# Designing a minibinder against YjcK

The target is YjcK, a putative bacterial N-acetyltransferase. The site combines strand and loop residues with a charged helical patch.

Target sequence: MRSVNIHIRDLSVDDAAGLLQLQIENRDFFESYAPTRTDEFYTMEGQLKRIQKQAEDRKNDQAYNFGIFTNTDNMLVGTVSLFHVMRGPLQSAYIGYDLDQKSNGRGYTTEAVRLVVDHGFNTLKLHRIEAGAMTHNIASIRVLEKAGFQKEGIARQNVHINGKWEDHQTLAILNPYS

Starting binder, 72 residues: MSEIERVRRAYAENGGRLRARVRADDPESIARFRRLHRLLRAAFAEVGPEDMRIVSTEKDGIVIYELSLRDQ

The two are predicted to dock like this:
């Protein structure tokens, strides 16, 4: 799936080294907005296991995980995912993403979110995609709004991050054709 | 006991999984599942959202959602 500046695709075992580098170089940044990861996560074995789990989840309609690559040099700069896929009367999923801090401010995340939303609606036939962002994560909230998500409310103190129970802005986007 | 603590206990008592039966024509069943999903996320908030699994199985107009946590 391709946009103006980036494309997204499934990660394979050949991407494990790039994914590991992304995680190590951004560890403090990513963990400032999410629960901490184990030390095993920051190893080659840990990223290989993660990629294998992503392939199984995709096969079983449980999650769809993508790498974000620059069009200019095919550099892995982030990840974007649909997870908690809920079928039946819900036809919904959550979206999550991380971008390399050196690549911030270039619109890459907004492009990636739009590609995944299009895939979720047109290929996966979802009706609704949901997101949560810490209330002070203004950049993430702006990305979601630029991609067409609308604020729905505040999930009060719903995640324990770095010793604090953090509030999250909830947002969603609806499929106009389902 | 809080709802979060009750969900934590039920999760442990059911061998590390919870199930909800949902029908499209039963709004209460949908609401109960959404509440269960929110409570389980809150009960295990230190587990990242990617480490919670939801499996949807549909048979005869009933959807069974099975929620569990992955090993990291």
């Amino acid at each position: 799936m391709r946009s103006v500046n980036i494309h997204i695709r499934d990660l394979s075992v050949d991407d494990a080294a790039g994914l590991l580098q992304l995680q190590i170089e951004n560890r403090d940044f990513f963990e400032s907005y999410a629960p901490t990861r184990t030390d095993e996560f920051y190893t080659m074995e840990g990223q290989l296991k993660r990629i294998q789990k992503q392939a199984e989840d995709r096969k079983n309609d449980q999650a769809y995980n993508f790498g974000i690559f620059t069009n200019t040099d095919n550099m892995l700069v982030g990840t974007v995912s649909l997870f908690h896929v809920m079928r039946g009367p819900l036809q919904s999923a959550y979206i999550g993403y991380d971008l390399d801090q050196k690549s911030n401010g270039r619109g890459y995340t907004t492009e990636a979110v739009r590609l995944v939303v299009d895939h979720g609606f047109n290929t996966l036939k979802l009706h609704r995609i949901e997101a949560g962002a810490m209330t002070h994560n203004i950049a993430s909230i702006r990305v979601l709004e630029k991609a067409g998500f609308q604020k729905e409310g505040i999930a009060r103190q719903n995640v324990h991050i770095n010793g604090k129970w953090e509030d999250h802005q909830t947002l969603a986007i609806l499929n106009p054709y389902s | 006991m809080s709802e979060i603590e009750r969900v934590r206990r039920a999760y442990a008592e059911n061998g590390g999984r919870l199930r909800a039966r949902v029908r499209a024509d039963d709004p209460e069943s949908i609401a109960r599942f959404r509440r269960l999903h929110r409570l389980l996320r809150a009960a295990f908030a230190e587990v990242g959202p990617e480490d919670m699994r939801i499996v949807s199985t549909e048979k005869d107009g009933i959807v069974i959602y099975e929620l569990s946590l992955r090993d990291q």

All structures and outcomes here are model predictions; none comes from an experiment. Each trial modifies the running best and is compared with it, and substitutions carry forward only where stated. Residues are the binder's unless marked as the target's.

## Trial 1: p.Glu50Tyr/p.Arg53Tyr

Problem: Loop residue Glu50 forms a salt bridge with target Arg37, and Arg53 in strand 2 hydrogen-bonds to target Gln62. How do tyrosines fare?

Solution: Predicted affinity falls. Tyr50 hydrogen-bonds to target Arg37, while Tyr53 touches target Gln62 without a hydrogen bond. Lost charge pairing may contribute, but neither substitution is isolated.

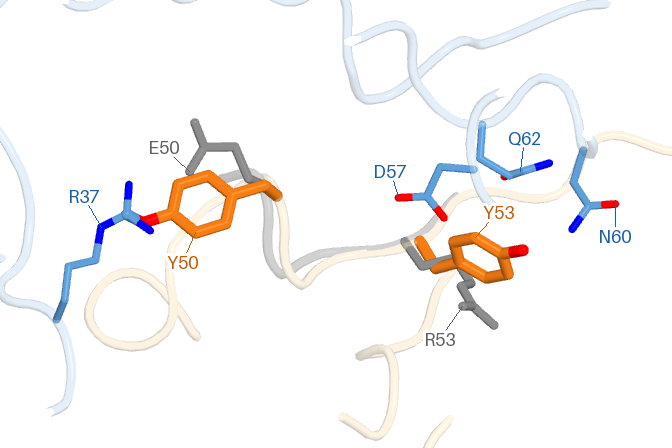
Substitutions p.Glu50Tyr/p.Arg53Tyr, with old side chains gray, new ones orange, and target Arg37, Asp57, Asn60 and Gln62 blue. Here and below, any dashes link polar atoms that lie close in one sampled model; the discussion ignores those that don't recur across predictions.

## Trial 2: p.Glu50Asp/p.Ser56Tyr

Problem: Glu50 pairs with target Arg37, and Ser56 in strand 2 hydrogen-bonds to the backbone of target Arg87. What if the first shortens and the second grows?

Solution: The variant scores far below the running best and cannot be placed reliably on the target. Tyrosine may be too bulky for serine's close approach, or aspartate too short.

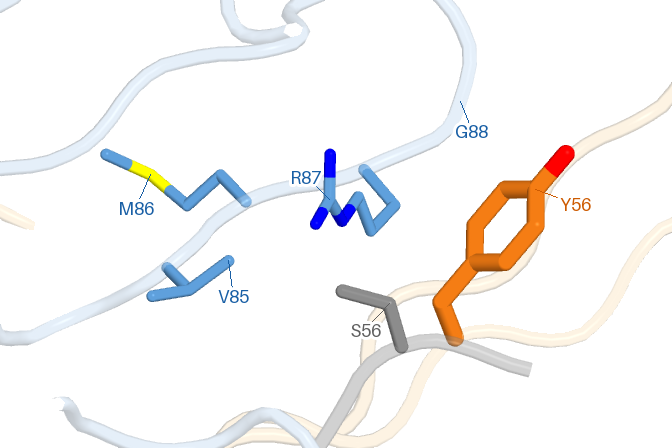
Substitution p.Ser56Tyr beside target Val85, Met86, Arg87 and Gly88.

## Trial 3: p.Arg34Ser/p.Glu50Tyr

Problem: Arg34 in helix 2 pairs with target Glu130, near the like charge of target Arg128, while Glu50 pairs with target Arg37. What do neutral replacements do?

Solution: The calculation strongly disfavors them and finds no dependable binding arrangement. Losing the salt bridges may outweigh any relief from repulsion.

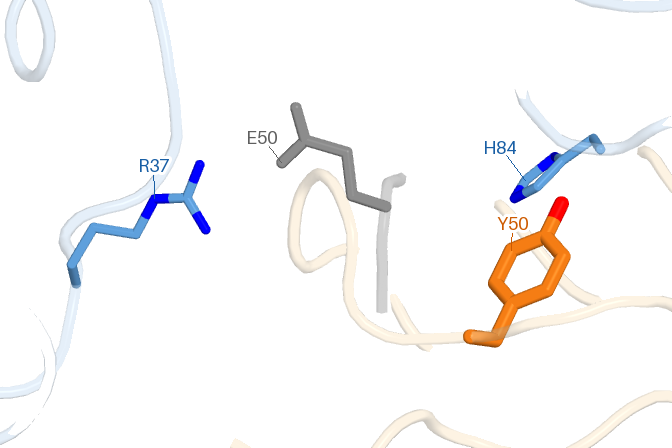
Substitution p.Glu50Tyr, laid onto the earlier design's pose, with target Arg37 and His84.

## Trial 4: p.Ala45Ser/p.Ile54Val

Problem: Ala45 in helix 2 rests against target Val159 and Trp165, and Ile54 in strand 2 against target His84 and Met86. What follows from adding a hydroxyl at 45 and trimming 54?

Solution: Predicted affinity rises, and both substitutions carry forward. Ser45 keeps target Val159 and hydrogen-bonds to the backbone of target His160; Val54 retains only target His84. The added hydrogen bond is a plausible cause, though valine may contribute.

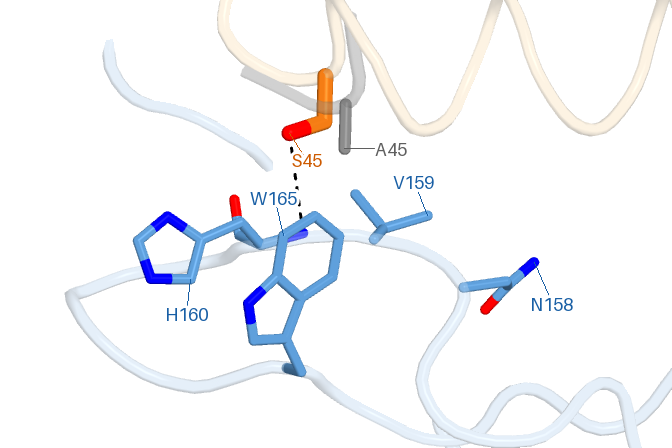
Substitution p.Ala45Ser with target Asn158, Val159, His160 and Trp165.

## Trial 5: p.Arg53Tyr

Problem: Arg53 now lies against target Gln62. What does tyrosine do on its own?

Solution: The predicted effect is negative. Tyr53 instead contacts and hydrogen-bonds to target Lys53, Glu50 gains a backbone hydrogen bond with that lysine, and Val54 reaches target Met86. These gains leave the decline unexplained.

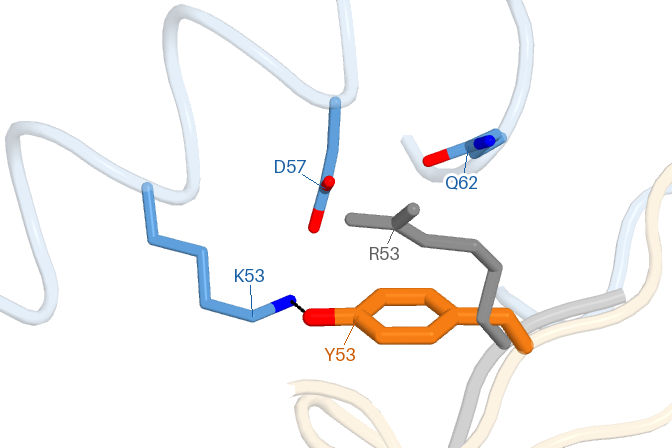
Substitution p.Arg53Tyr near target Lys53, Asp57 and Gln62.

## Trial 6: p.Phe33Glu/p.Asp51Glu

Problem: Phe33 in helix 2 sits against target Met86 and Leu90, and loop residue Asp51 pairs with target Lys53. How does glutamate serve at both positions?

Solution: The design is far inferior by the score, and its placement is uncertain. Putting a charge against hydrophobic side chains seems a likelier cause than lengthening an existing acid.

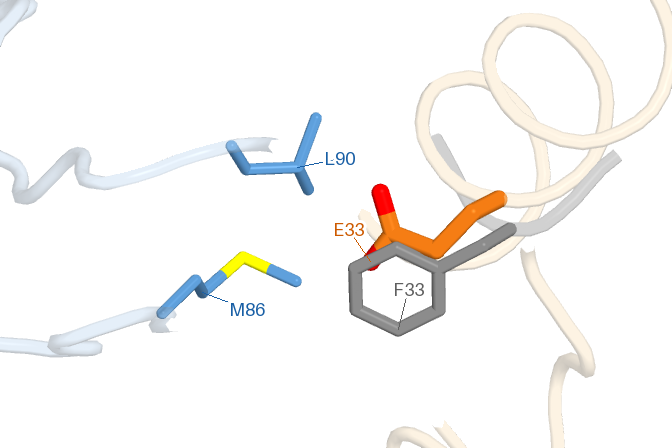
Substitution p.Phe33Glu with target Met86 and Leu90.

## Trial 7: p.Arg53Met/p.Arg70Lys

Problem: Arg53 touches target Gln62, and loop residue Arg70 forms a salt bridge with target Asp57. How do methionine and lysine compare?

Solution: They score below the running best. Met53 only grazes target Lys53 and Gln62, while Lys70 lies against target Lys53 without the salt bridge. Lysine keeps the charge but may lack arginine's reach.

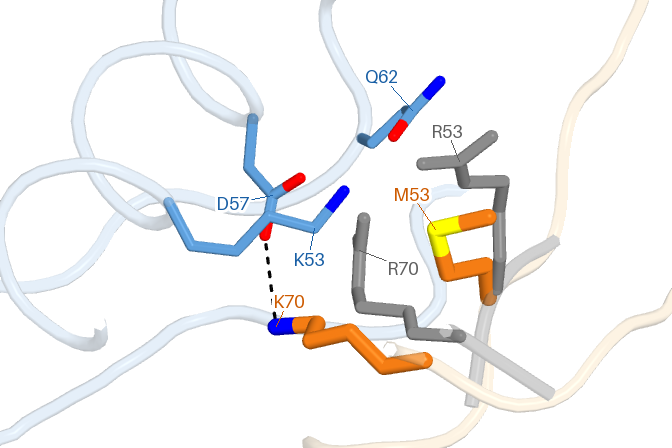
Substitutions p.Arg53Met/p.Arg70Lys near target Lys53, Asp57 and Gln62.

## Trial 8: p.Ala42Ile

Problem: Ala42 in helix 2 just brushes target Asn158 and Trp165. What does a larger hydrophobic side chain bring?

Solution: Predicted affinity is essentially unchanged, so alanine stays. Ile42 makes fuller contact with target Asn158, but that polar partner probably offers little hydrophobic reward.

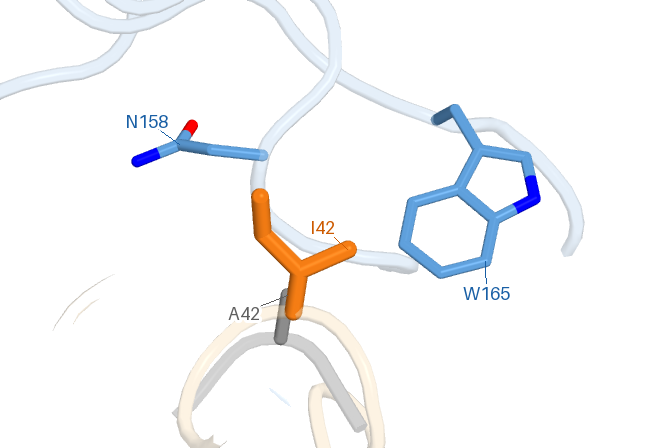
Substitution p.Ala42Ile beside target Asn158 and Trp165.

## Trial 9: p.Ile30Arg/p.Arg41Gln

Problem: In helix 2, Ile30 contacts target Pro89 and Arg41 contacts target His84. What if position 30 gains a charge and 41 loses one?

Solution: Predicted affinity falls sharply. Both contacts persist, and Arg30 also reaches target Leu90; target Gln62 trades its contact with Arg53 for a hydrogen bond with Arg70. A charge beside proline and leucine may be costly, though glutamine could share responsibility.

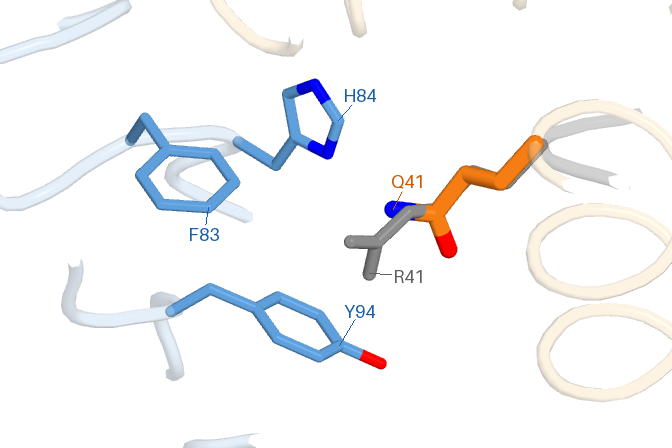
Substitution p.Arg41Gln with target Phe83, His84 and Tyr94.

## Trial 10: p.Met52Ile/p.Arg70Tyr

Problem: Met52 in strand 2 meets target His84 through packing and a backbone hydrogen bond, and Arg70 pairs with target Asp57. What do isoleucine and tyrosine change?

Solution: The calculation favors the pair, which carries forward. Ile52 preserves methionine's contacts, Tyr70 lies against target Lys53 and Asp57 and hydrogen-bonds to the latter, and Glu50 gains a backbone hydrogen bond with target Lys53. The ring's broad surface may help, as may isoleucine's preference for strands.

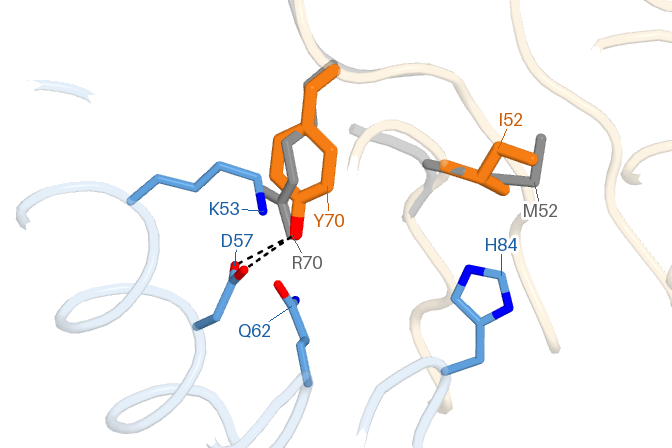
Substitutions p.Met52Ile/p.Arg70Tyr with target Lys53, Asp57, Gln62 and His84.

## Trial 11: p.Glu50Asp/p.Tyr65Leu

Problem: Glu50 now pairs with target Arg37 and Arg50. Tyr65 in strand 3 nestles against target Met86, Arg87 and Leu90, hydrogen-bonding to that arginine's backbone. How do smaller residues fare?

Solution: The predicted effect is strongly negative. Asp50 loses target Arg50, and Leu65 merely skims target Leu90. These losses apparently outweigh new contacts from Val63 to target Gly88 and Tyr70 to target Gln62.

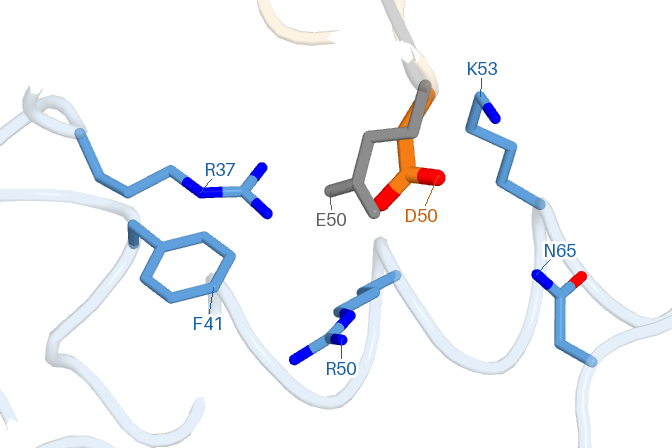
Substitution p.Glu50Asp near target Arg37, Arg50 and Lys53.

## Trial 12: p.Tyr65Asn

Problem: Tyr65 offers both a ring and a hydroxyl to the target loop around Arg87. What happens with small, polar asparagine?

Solution: The variant scores far below the running best, with no trustworthy model of the complex. This lone substitution shows that position 65 matters; asparagine probably lacks both the reach and the packing surface.

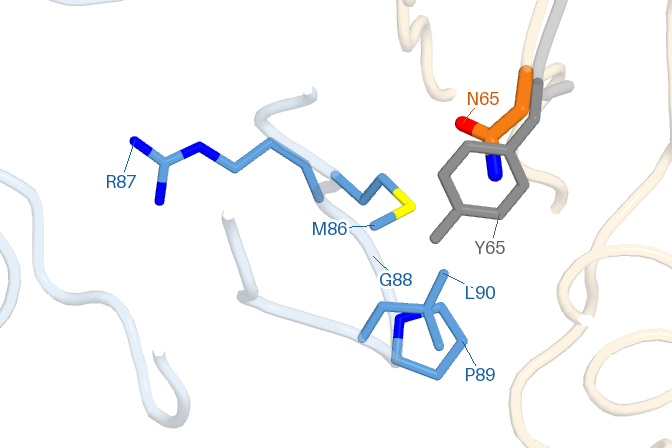
Substitution p.Tyr65Asn beside the target loop from Met86 to Leu90.

## Trial 13: p.Tyr65Phe/p.Tyr70His

Problem: Tyr65 hydrogen-bonds to the backbone of target Arg87, and Tyr70 to target Asp57. How do other aromatic rings compare?

Solution: The design is inferior by the score. Phe65 keeps target Met86 and Leu90 but loses target Arg87, against which Ser56 also stops packing. His70 retains only target Lys53. The hydroxyl at 65 may help secure the loop, although its share is not isolated.

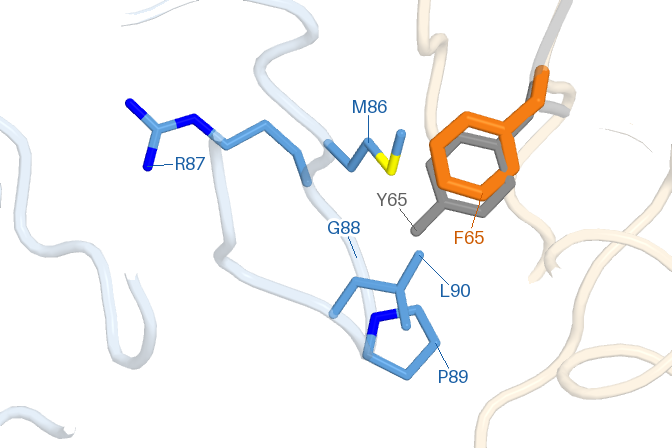
Substitution p.Tyr65Phe with target Met86 through Leu90.

## Trial 14: p.Leu40Phe

Problem: Leu40 in helix 2 has no lasting contact with the target. What does phenylalanine do there?

Solution: Predicted affinity rises, and Phe40 carries forward, though it makes no lasting contact either. Val54 gains target Met86 and Tyr70 hydrogen-bonds to target Gln62, while His37 loses its packing against target His84. The effect may be indirect, through the binder's internal packing.

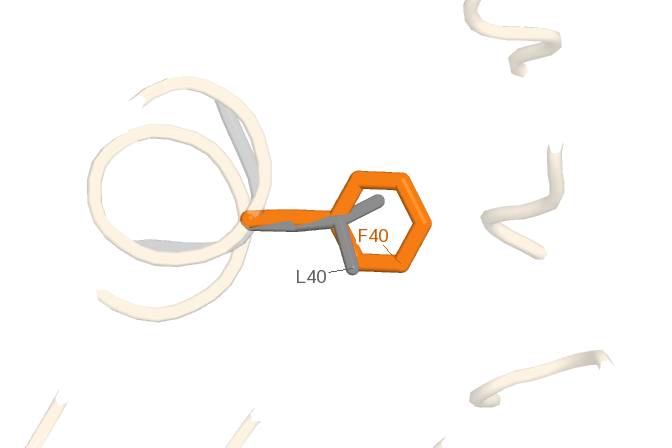
Substitution p.Leu40Phe, with no target residue near enough to draw.

## Trial 15: p.Val54Thr/p.Asp71Gln

Problem: Val54 touches target His84 and Met86, while loop residue Asp71 now has no consistent target partner. What follows from threonine and glutamine?

Solution: The calculation strongly disfavors them. Thr54 keeps valine's neighbors, and Gln71 stays unengaged. His37 loses its hydrogen bond to target His84, while Arg41 gains one to target Tyr94. A hydroxyl at 54 may disturb this snug patch, though an effect of Gln71 remains possible.

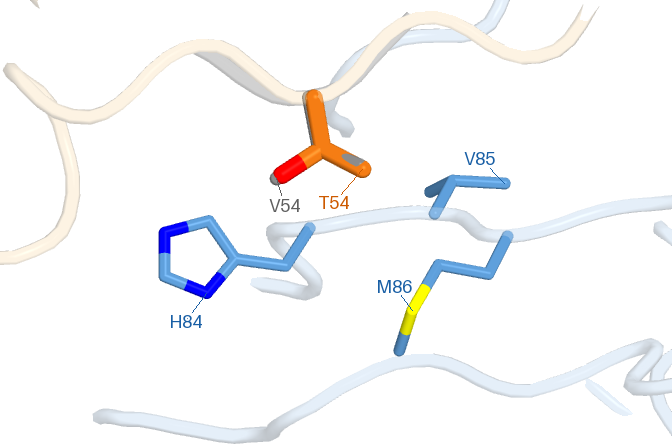
Substitution p.Val54Thr beside target His84, Val85 and Met86.

## Trial 16: p.Arg53Thr

Problem: Arg53 now makes only glancing contact with target Gln62. How does threonine compare?

Solution: It scores about level with the running best, so arginine stays. Thr53 is similarly peripheral, suggesting that the charge matters little here. Tyr70 loses its hydrogen bonds to target Asp57 and Gln62, so they may matter less than its packing.

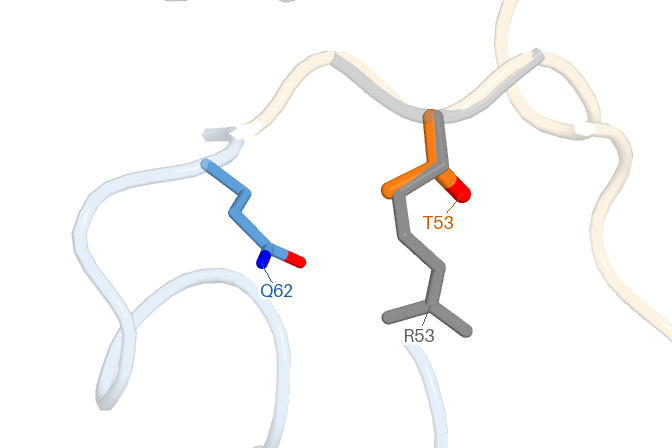
Substitution p.Arg53Thr near target Gln62.

## Trial 17: p.Glu50Asp/p.Tyr70Arg

Problem: Glu50 bridges target Arg37 and Arg50, and Tyr70 contacts target Lys53, Asp57 and Gln62. What do a shorter acid and the original arginine give?

Solution: Predicted affinity falls. Asp50 pairs only with target Arg37, Arg70 restores its salt bridge with target Asp57, and His37 again rests against target His84. Reduced reach at 50, lost ring packing at 70, or both may be responsible.

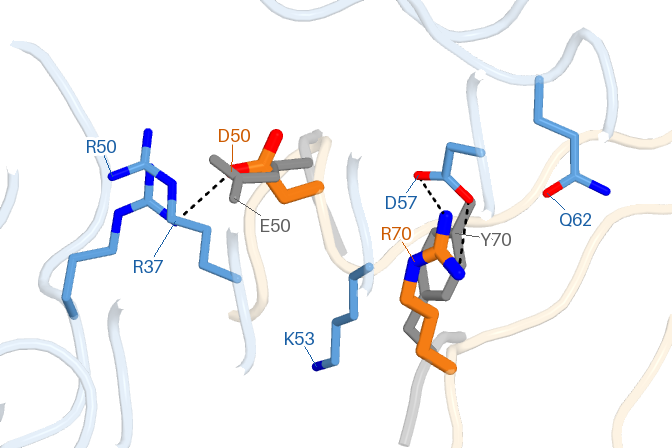
Substitutions p.Glu50Asp/p.Tyr70Arg with target Arg37, Arg50, Lys53, Asp57 and Gln62.

## The final design

The overall best comes from trial 14 and carries p.Leu40Phe/p.Ala45Ser/p.Met52Ile/p.Ile54Val/p.Arg70Tyr. It scores far above the starting design, and its interface is predicted with confidence.

Final sequence: MSEIERVRRAYAENGGRLRARVRADDPESIARFRRLHRLFRAAFSEVGPEDIRVVSTEKDGIVIYELSLYDQ

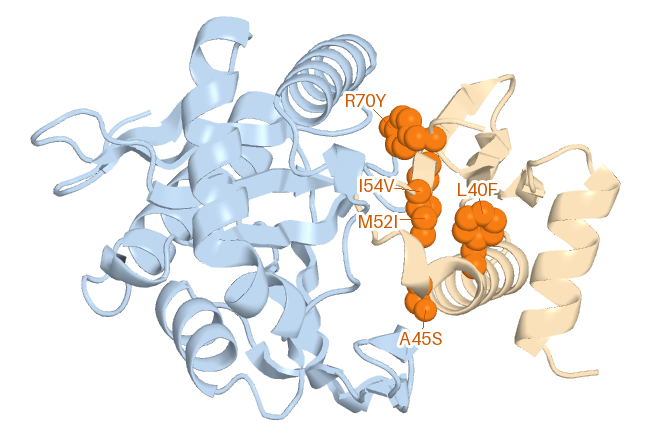
The final complex, with the target pale blue, the binder pale orange, and side chains that differ from the start as orange spheres.

## What this target wants

The predictions favor largely hydrophobic cover for the target loop from His84 to Leu90, supplied by Ile30, Phe33, Ile52, Val54, Val63 and Tyr65. Hydrogen bonds complete it, from His37 to target His84 and from Ser56 and Tyr65 to the backbone of target Arg87. The case for keeping Tyr65 is clearest, since it is also tested alone.

Around this center, the favored designs have a small hydroxyl side chain at 45 for the backbone of target His160, glutamate at 50 to reach target Arg37 and Arg50, and tyrosine at 70 against target Lys53 and Asp57. Phenylalanine is favored at 40, despite lacking steady contact.

The predictions argue against asparagine at 65 and tyrosine at 53. Less certainly, because the evidence comes from paired substitutions, they disfavor charges at 30 and 33, polarity at 54, bulk at 56, and shortening or neutralizing Glu50.